A binder for this site on a CARDB domain-containing protein from an Archaeoglobales archaeon faces a mixed chemical problem. Exposed strand backbone offers hydrogen bonds, a neighbouring hydrophobic loop offers surface to bury, and glutamates place negative charge close by. The binder is a minibinder of 86 residues. All structures and outcomes here are computed rather than measured, so every statement about binding is a prediction from a modelled interface.

Target sequence: MQLVAEEIRLSNPSPEAGESIKVHVKIYNSGEALKNVWVFFYWVPELIFNNQQLKKYLNPEYEIHKEFFEEFNSNTQKTVTFDWTVKEGFKGLFVYAEIQGD

Starting binder sequence: QSEYYFDKNPDAVGLYEKKGKSKDKKLFVLVNKIEEDDYIVTSYEKDKDGVYVRWEQLMTEKEAKDFLKRRGYKPSKPDAEYILKQ

In the starting model, the binder's fourth strand pairs with the backbone of target Leu93 and Val95 through binder Glu56. Its second helix lies over target Val4 and Glu6, while its first helix and other strands meet the target loop from Leu47 to Asn50. Every replacement is in the binder, and each variant is made from and compared with the current lead, initially the starting design.

Adding Asn32Gln + Gln57Asn should make binding much weaker. Binder Gln57 hydrogen-bonds to the backbone of target Ala5 and rests against Ala5 and Val95, whereas binder Asn32 only grazes target Phe49. The shorter amide at 57 may lack the necessary reach, but the variant has no reliable pose in which to check this.

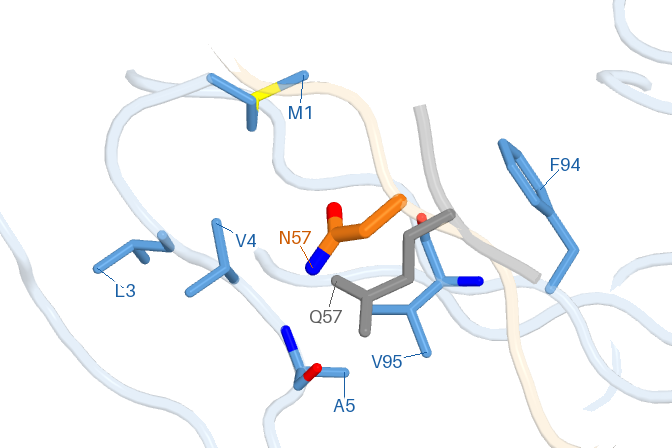
Gln57Asn near target Val4, Ala5 and Val95, with the old side chain gray, the new one orange and target residues blue. Only one of the repeated predictions is pictured each time, with dashes for its possible hydrogen bonds; the description keeps to bonds found in a majority of the models.

The sequence containing Glu35Phe + Tyr44Gln + Arg70Gln is predicted to bind far more loosely. In the current lead, binder Glu35 hydrogen-bonds to target Asn51, Tyr44 brushes target Leu47, and Arg70 forms a salt bridge with target Glu6. Phenylalanine cannot make that hydrogen bond, nor glutamine that salt bridge, although the uncertain placement leaves the cause open.

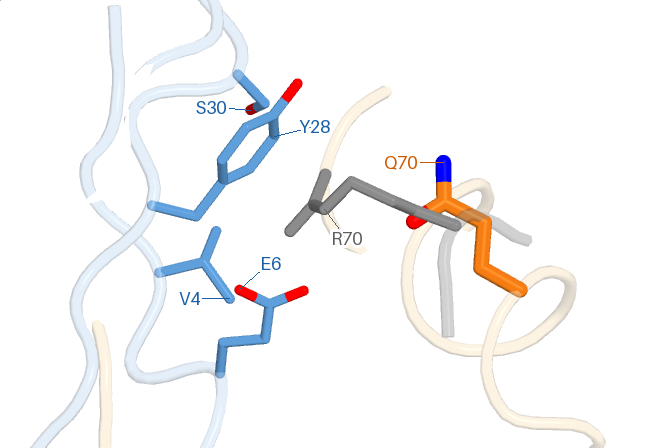
Arg70Gln beside target Glu6 and Tyr28.

The binder bearing Ile40Tyr + Arg70Tyr is expected to engage the target much less tightly than the current lead. Binder Ile40 sits against target Ile48 and Phe94, where a large phenol may not fit, and tyrosine at 70 offers no charge to target Glu6. No dependable complex emerges to test either explanation.

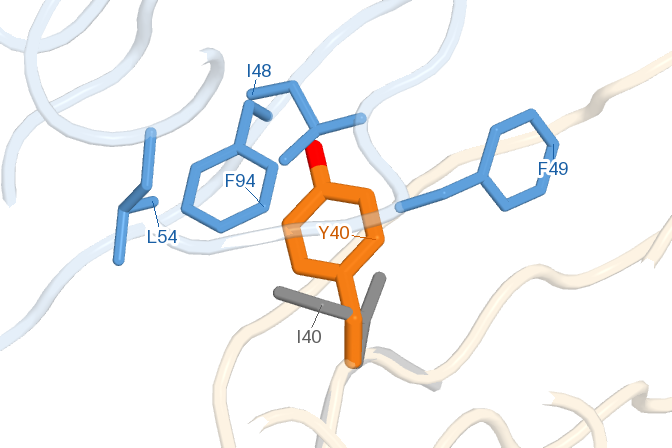
Ile40Tyr, overlaid on the earlier pose, near target Ile48, Phe49 and Phe94.

For Tyr4Ile + Ile34Lys + Gln57Phe, predicted affinity falls sharply, again without a settled pose. Binder Tyr4 scarcely reaches target Phe49, and Ile34 leans on target Asn50. The clearest chemical loss is at binder position 57, where a phenyl ring cannot hydrogen-bond to the backbone of target Ala5.

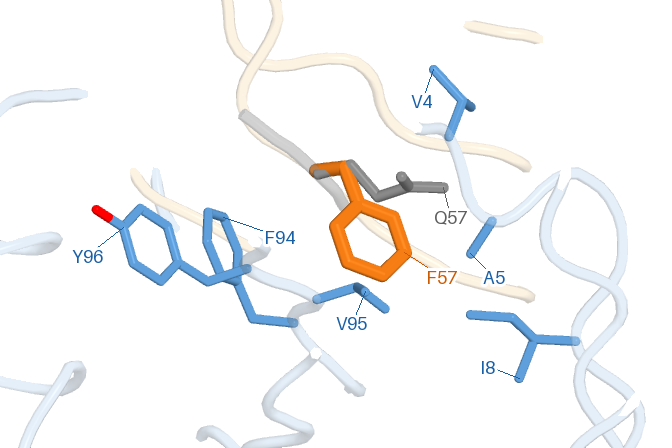
Gln57Phe, overlaid on the earlier pose, near target Ala5, Phe94 and Val95.

Adding Tyr5Trp + Ile40Ala + Glu56Ile should weaken binding. Binder Trp5 loses the tyrosine's contact with target Leu47, and Ala40 leaves target Phe94 and hardly reaches Ile48. Binder Ile56 preserves the strand pairing and touches target Ile48, but gives up Leu47, Phe94 and the hydrogen bond to the Ile48 backbone. Together, the replacements appear to leave the hydrophobic patch less well covered.

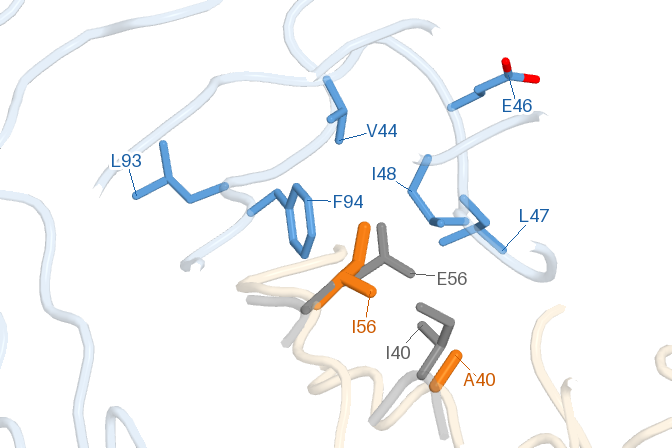
Glu56Ile and Ile40Ala near target Leu47, Ile48 and Phe94.

The sequence containing Tyr4Phe + Glu56Lys + Arg70Gln is predicted to bind more loosely, and it adopts a different pose. Binder Lys56 now meets target Ile8 instead of the Ile48 loop, keeping the backbone pairing with Leu93 but not Val95. Neither Phe4 nor Gln70 of the binder holds a steady contact, so the salt bridge from position 70 to target Glu6 is gone.

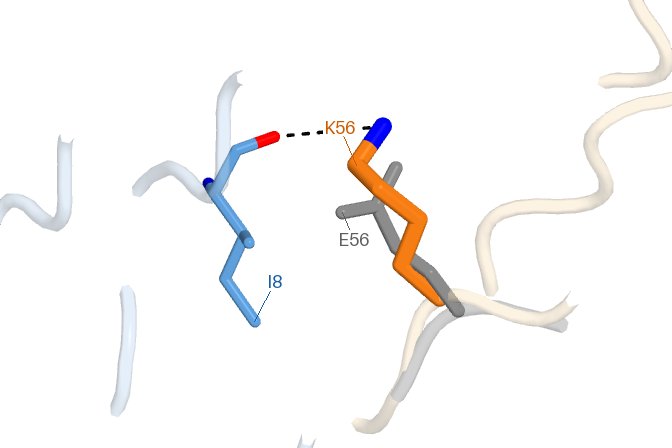
Glu56Lys beside target Ile8, with the earlier binder overlaid on the new pose.

The binder bearing Ile34Asp + Leu58Ile + Phe67Tyr is expected to engage the target less tightly than the current lead. The original residues lie against target Asn50, Leu54 with Phe94, and Val4 with Glu6, respectively. Added charge, altered branching or a new hydroxyl could each disturb this packing, and the pose is too uncertain to distinguish them.

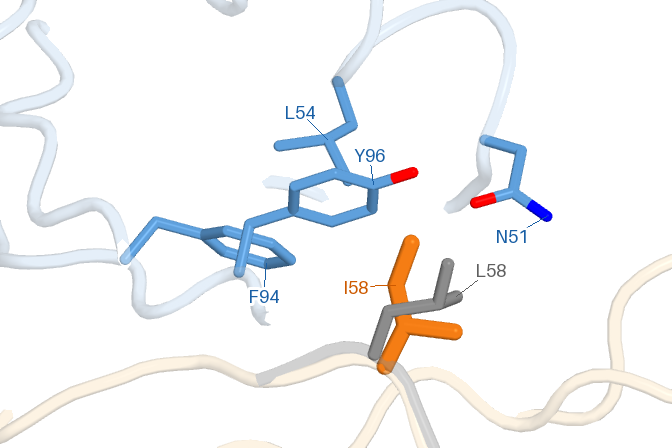
Leu58Ile near target Leu54, Phe94 and Tyr96.

With Tyr4Arg + Phe67Met, computed affinity declines. Binder Arg4 loses the faint contact with target Phe49, while Met67 still covers target Val4 and Glu6. Elsewhere, binder Leu58 parts from target Leu54 and hydrogen bonds near the target's N terminus rearrange. These contacts do not clearly explain the decline.

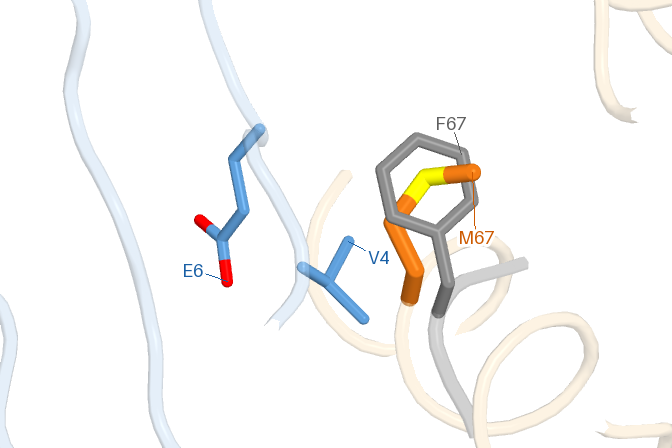
Phe67Met beside target Val4 and Glu6.

Adding Tyr4Val + Asn32Glu should make binding much weaker. Both original residues only skim target Phe49, so lost contacts explain little. A carboxylate at binder position 32 may be unwelcome beside that ring, but there is no trustworthy pose to support the idea.

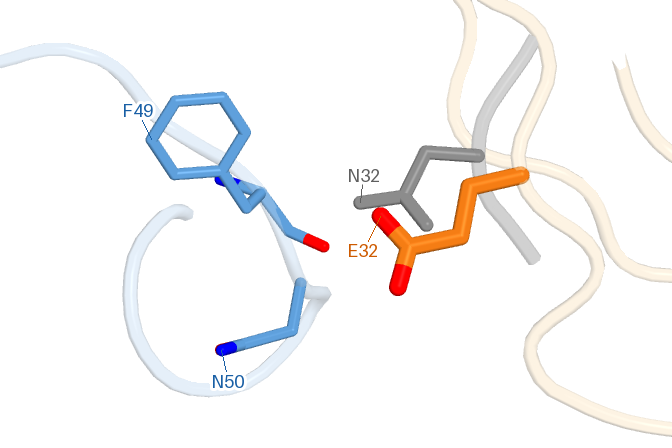
Asn32Glu near target Phe49 and Asn50.

The sequence containing Ile34Thr + Ile40Ala + Asp66Ser is predicted to bind far more loosely and cannot be placed with confidence. Binder Asp66 lies at the fringe, near target Gln2 and Ser30. Shrinking both isoleucines plausibly matters more, since it removes nonpolar surface facing target Asn50, Ile48 and Phe94.

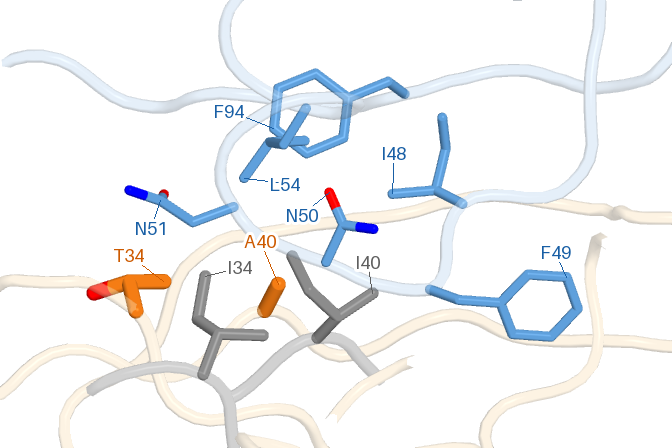
Ile34Thr and Ile40Ala near target Ile48, Asn50 and Phe94.

The binder bearing Glu56Met + Gln57Asn + Arg71Glu is expected to engage the target less tightly than the current lead. Binder Met56 retains the packing and strand pairing but cannot hydrogen-bond to the target Ile48 backbone, and Asn57 loses the bond to target Ala5. Binder Glu71 exchanges salt bridges to target Glu6 and Glu7 for a like charge near Glu6. Any of these could contribute.

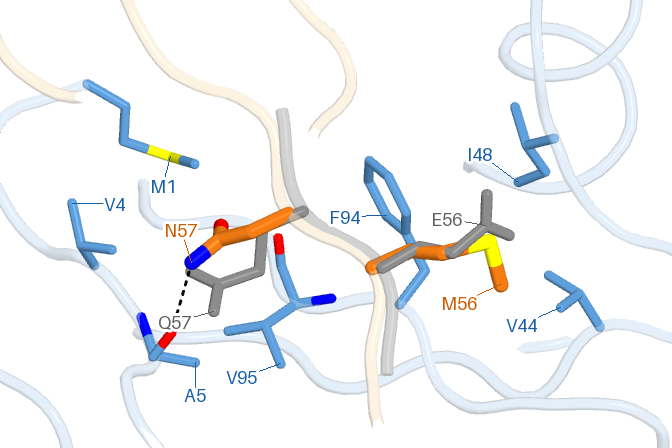
Glu56Met and Gln57Asn near target Ala5, Ile48, Phe94 and Val95.

For Asn32Asp + Gln57Lys, predicted affinity drops steeply and no reliable pose is found. Charges replace the neutral binder amides that face target Phe49 and target Ala5 and Val95. Burying charge against these largely nonpolar surfaces is probably costly.

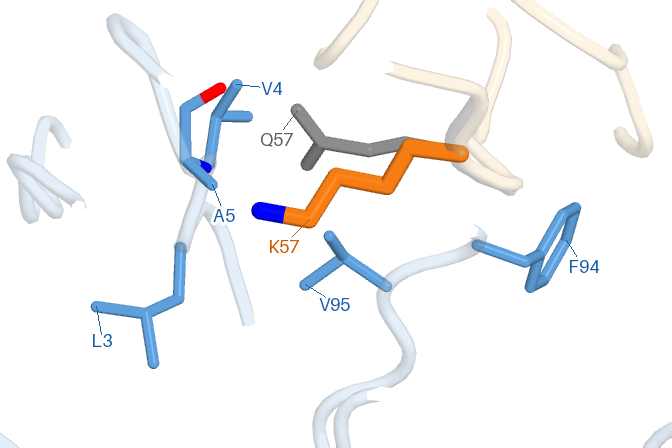
Gln57Lys, overlaid on the earlier pose, near target Val4, Ala5 and Val95.

Adding Asp66Asn + Arg70Tyr should weaken binding. Binder Asn66 remains peripheral, just reaching target Ser30. Binder Tyr70 keeps the contact with target Tyr28 but loses the salt bridge to Glu6, and new contacts from binder Trp55 to target Glu6 apparently do not compensate. This suggests that the charge of Arg70 is useful.

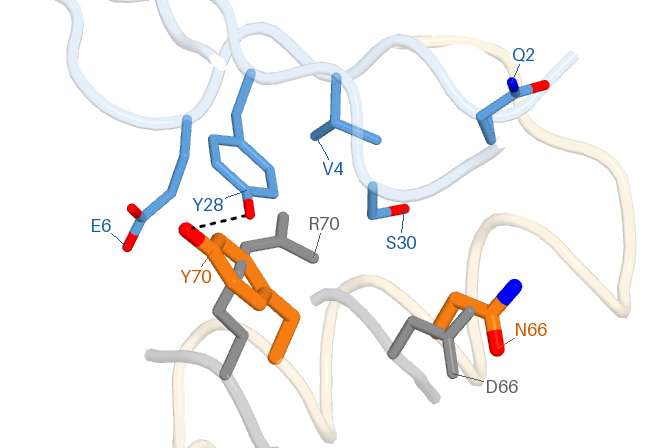
Arg70Tyr and Asp66Asn near target Glu6, Tyr28 and Ser30.

The sequence containing Ile34Val + Gln57Leu + Phe67His is predicted to bind much more loosely. Binder Leu57 has no polar group for the target Ala5 backbone, Val34 offers less surface to target Asn50, and His67 brings a more polar ring toward target Val4. With the placement unresolved, these remain conjectures.

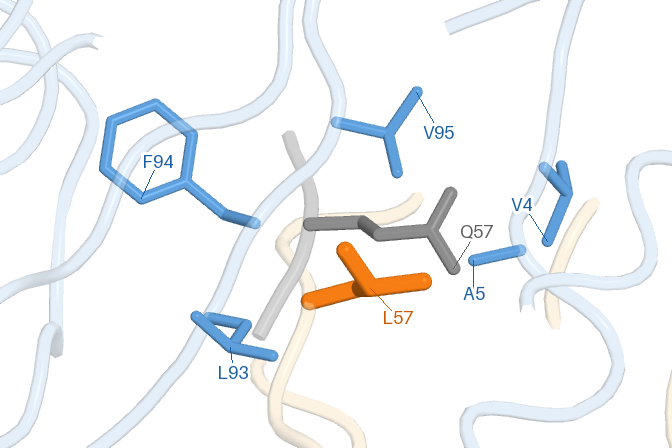
Gln57Leu near target Ala5, Phe94 and Val95.

The binder bearing Val53Pro + Glu56Gln + Arg71Gln is expected to engage the target far more tightly than the current lead, and replaces it. Binder Pro53 keeps the contact with target Leu47 and adds Lys91. Binder Gln56 preserves the glutamate's packing, strand pairing and hydrogen bond to the target Ile48 backbone, probably at a lower cost of burial because it is neutral. Binder Gln71 trades the salt bridges for a hydrogen bond to target Glu6, and Arg54 gains one to the target Pro13 backbone. No single replacement can be credited.

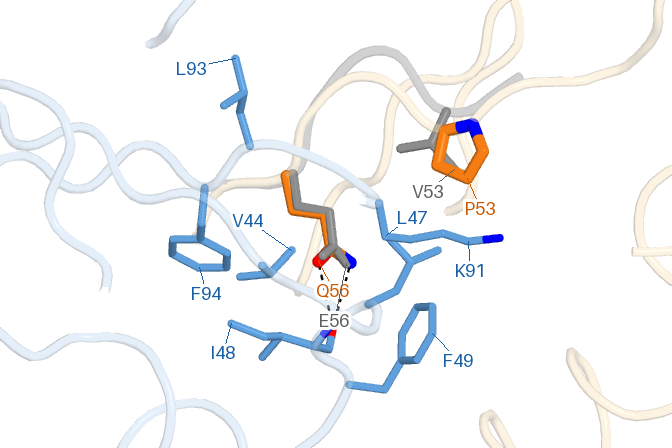
Glu56Gln and Val53Pro near target Leu47, Ile48, Lys91 and Phe94.

With Asn32Ile + Ser43Ile + Trp55Tyr, predicted affinity improves, and this variant becomes the current lead. Binder Ile32 meets target Phe49 as the asparagine does in the preceding lead, but with a nonpolar side chain that should suit the ring better. Binder Tyr55 keeps most of the tryptophan's packing, including target Ile8 and Leu93, and adds hydrogen bonds to the backbone of Ala5 and Glu6. Binder position 43 has no steady target contact in either form.

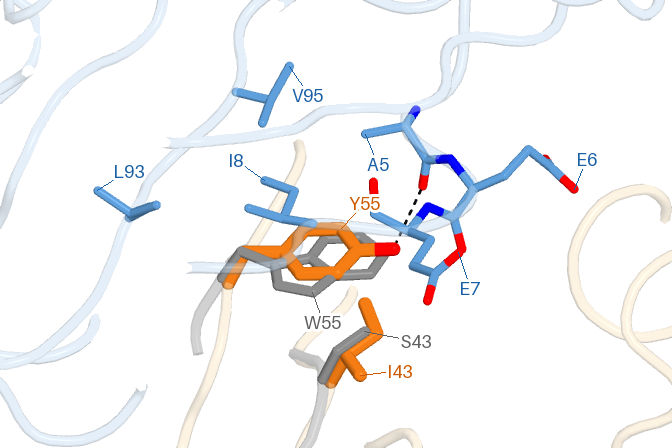
Trp55Tyr and Ser43Ile with target Ala5, Glu6, Ile8 and Leu93.

Adding Gln56Glu + Arg70Leu should make binding much weaker, and the pose becomes unreliable. The variant returns a carboxylate to the patch formed by target Leu47, Ile48 and Phe94, and removes the charged partner of target Glu6. Both are plausible penalties, but their shares cannot be separated.

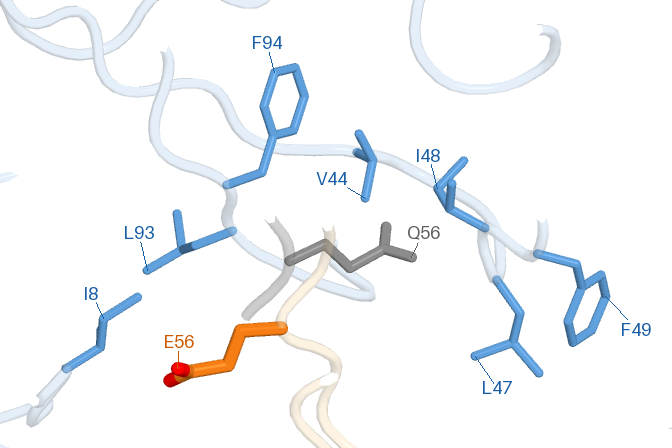
Gln56Glu near target Leu47, Ile48 and Phe94.

The sequence containing Glu35Asp + Pro78Val is predicted to bind more tightly and is carried forward as the current lead. Binder Asp35 gives up the hydrogen bond to target Asn51, and position 78 stays clear of the target, so direct contacts do not explain the gain. A subtle repositioning may, since binder Leu30, Ile34 and Ile40 now settle against target Phe49, Asn50 and Phe94, respectively.

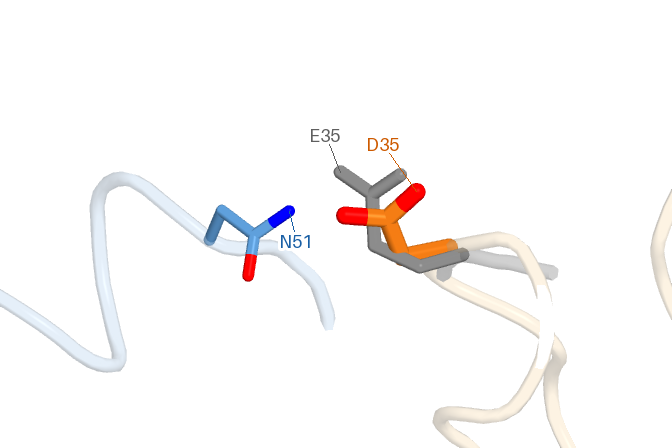
Glu35Asp beside target Asn51.

The binder bearing Gln56Met + Gln57Asn + Thr60Asn is expected to engage the target far less tightly than the current lead. Binder Met56 packs well but lacks the hydrogen bond to the target Ile48 backbone. Binder Asn57 still bonds to target Ala5 yet loses Leu3, Val4 and Val95, while position 60 has no steady contact before or after. Binder Arg54 and Tyr55 also lose bonds to target Leu93 and Ala5, suggesting a loosening along the whole strand.

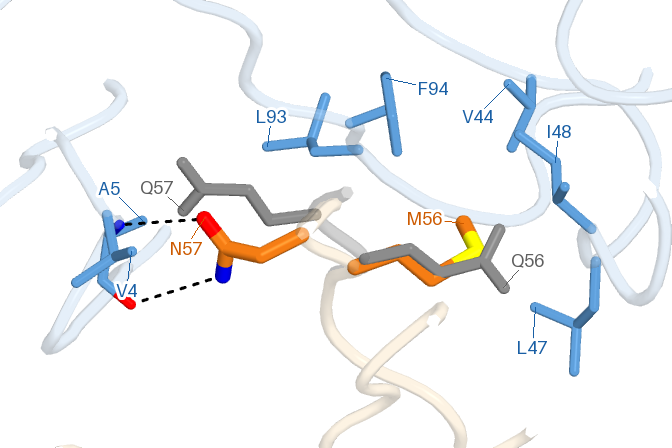
Gln56Met and Gln57Asn near target Val4, Ala5, Ile48 and Phe94.

The best design overall carries Asn32Ile + Glu35Asp + Ser43Ile + Val53Pro + Trp55Tyr + Glu56Gln + Arg71Gln + Pro78Val. It is predicted to bind far more tightly than the starting design, with a confidently modelled interface.

Final binder sequence: QSEYYFDKNPDAVGLYEKKGKSKDKKLFVLVIKIDEDDYIVTIYEKDKDGVYPRYQQLMTEKEAKDFLKRQGYKPSKVDAEYILKQ

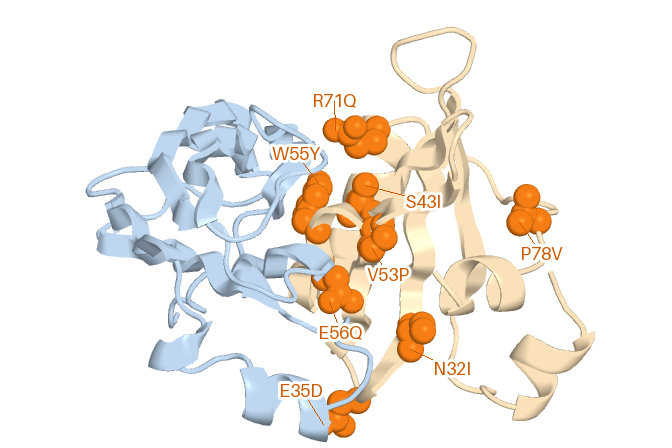
The final complex, with the target pale blue, the binder pale orange and side chains that differ from the start as orange spheres.

The predictions favor a binder whose strand at positions 53 to 57 pairs with target Leu93 and Val95 and carries side chains that both pack and hydrogen-bond to backbone. Binder Tyr55 does this at target Ala5 and Glu6, Gln56 at Ile48, and Gln57 at Leu3 and Ala5, with Pro53 resting on target Leu47 and Lys91. Around this strand, the models favor nonpolar residues at binder positions 30, 32, 34 and 40 for target Ile48, Phe49, Asn50 and Phe94, and Phe67 over target Val4. Target Glu6 appears best served by binder Arg70, with a neutral glutamine sufficient at 71.

The predictions disfavor variants that shorten Gln57 or make it charged or nonpolar, remove the amide at 56, shrink or enlarge Ile40, or take the positive charge from position 70. They also argue against acids facing target Phe49 or Glu6. Because every variant combines replacements, these preferences are inferences from the pattern as a whole.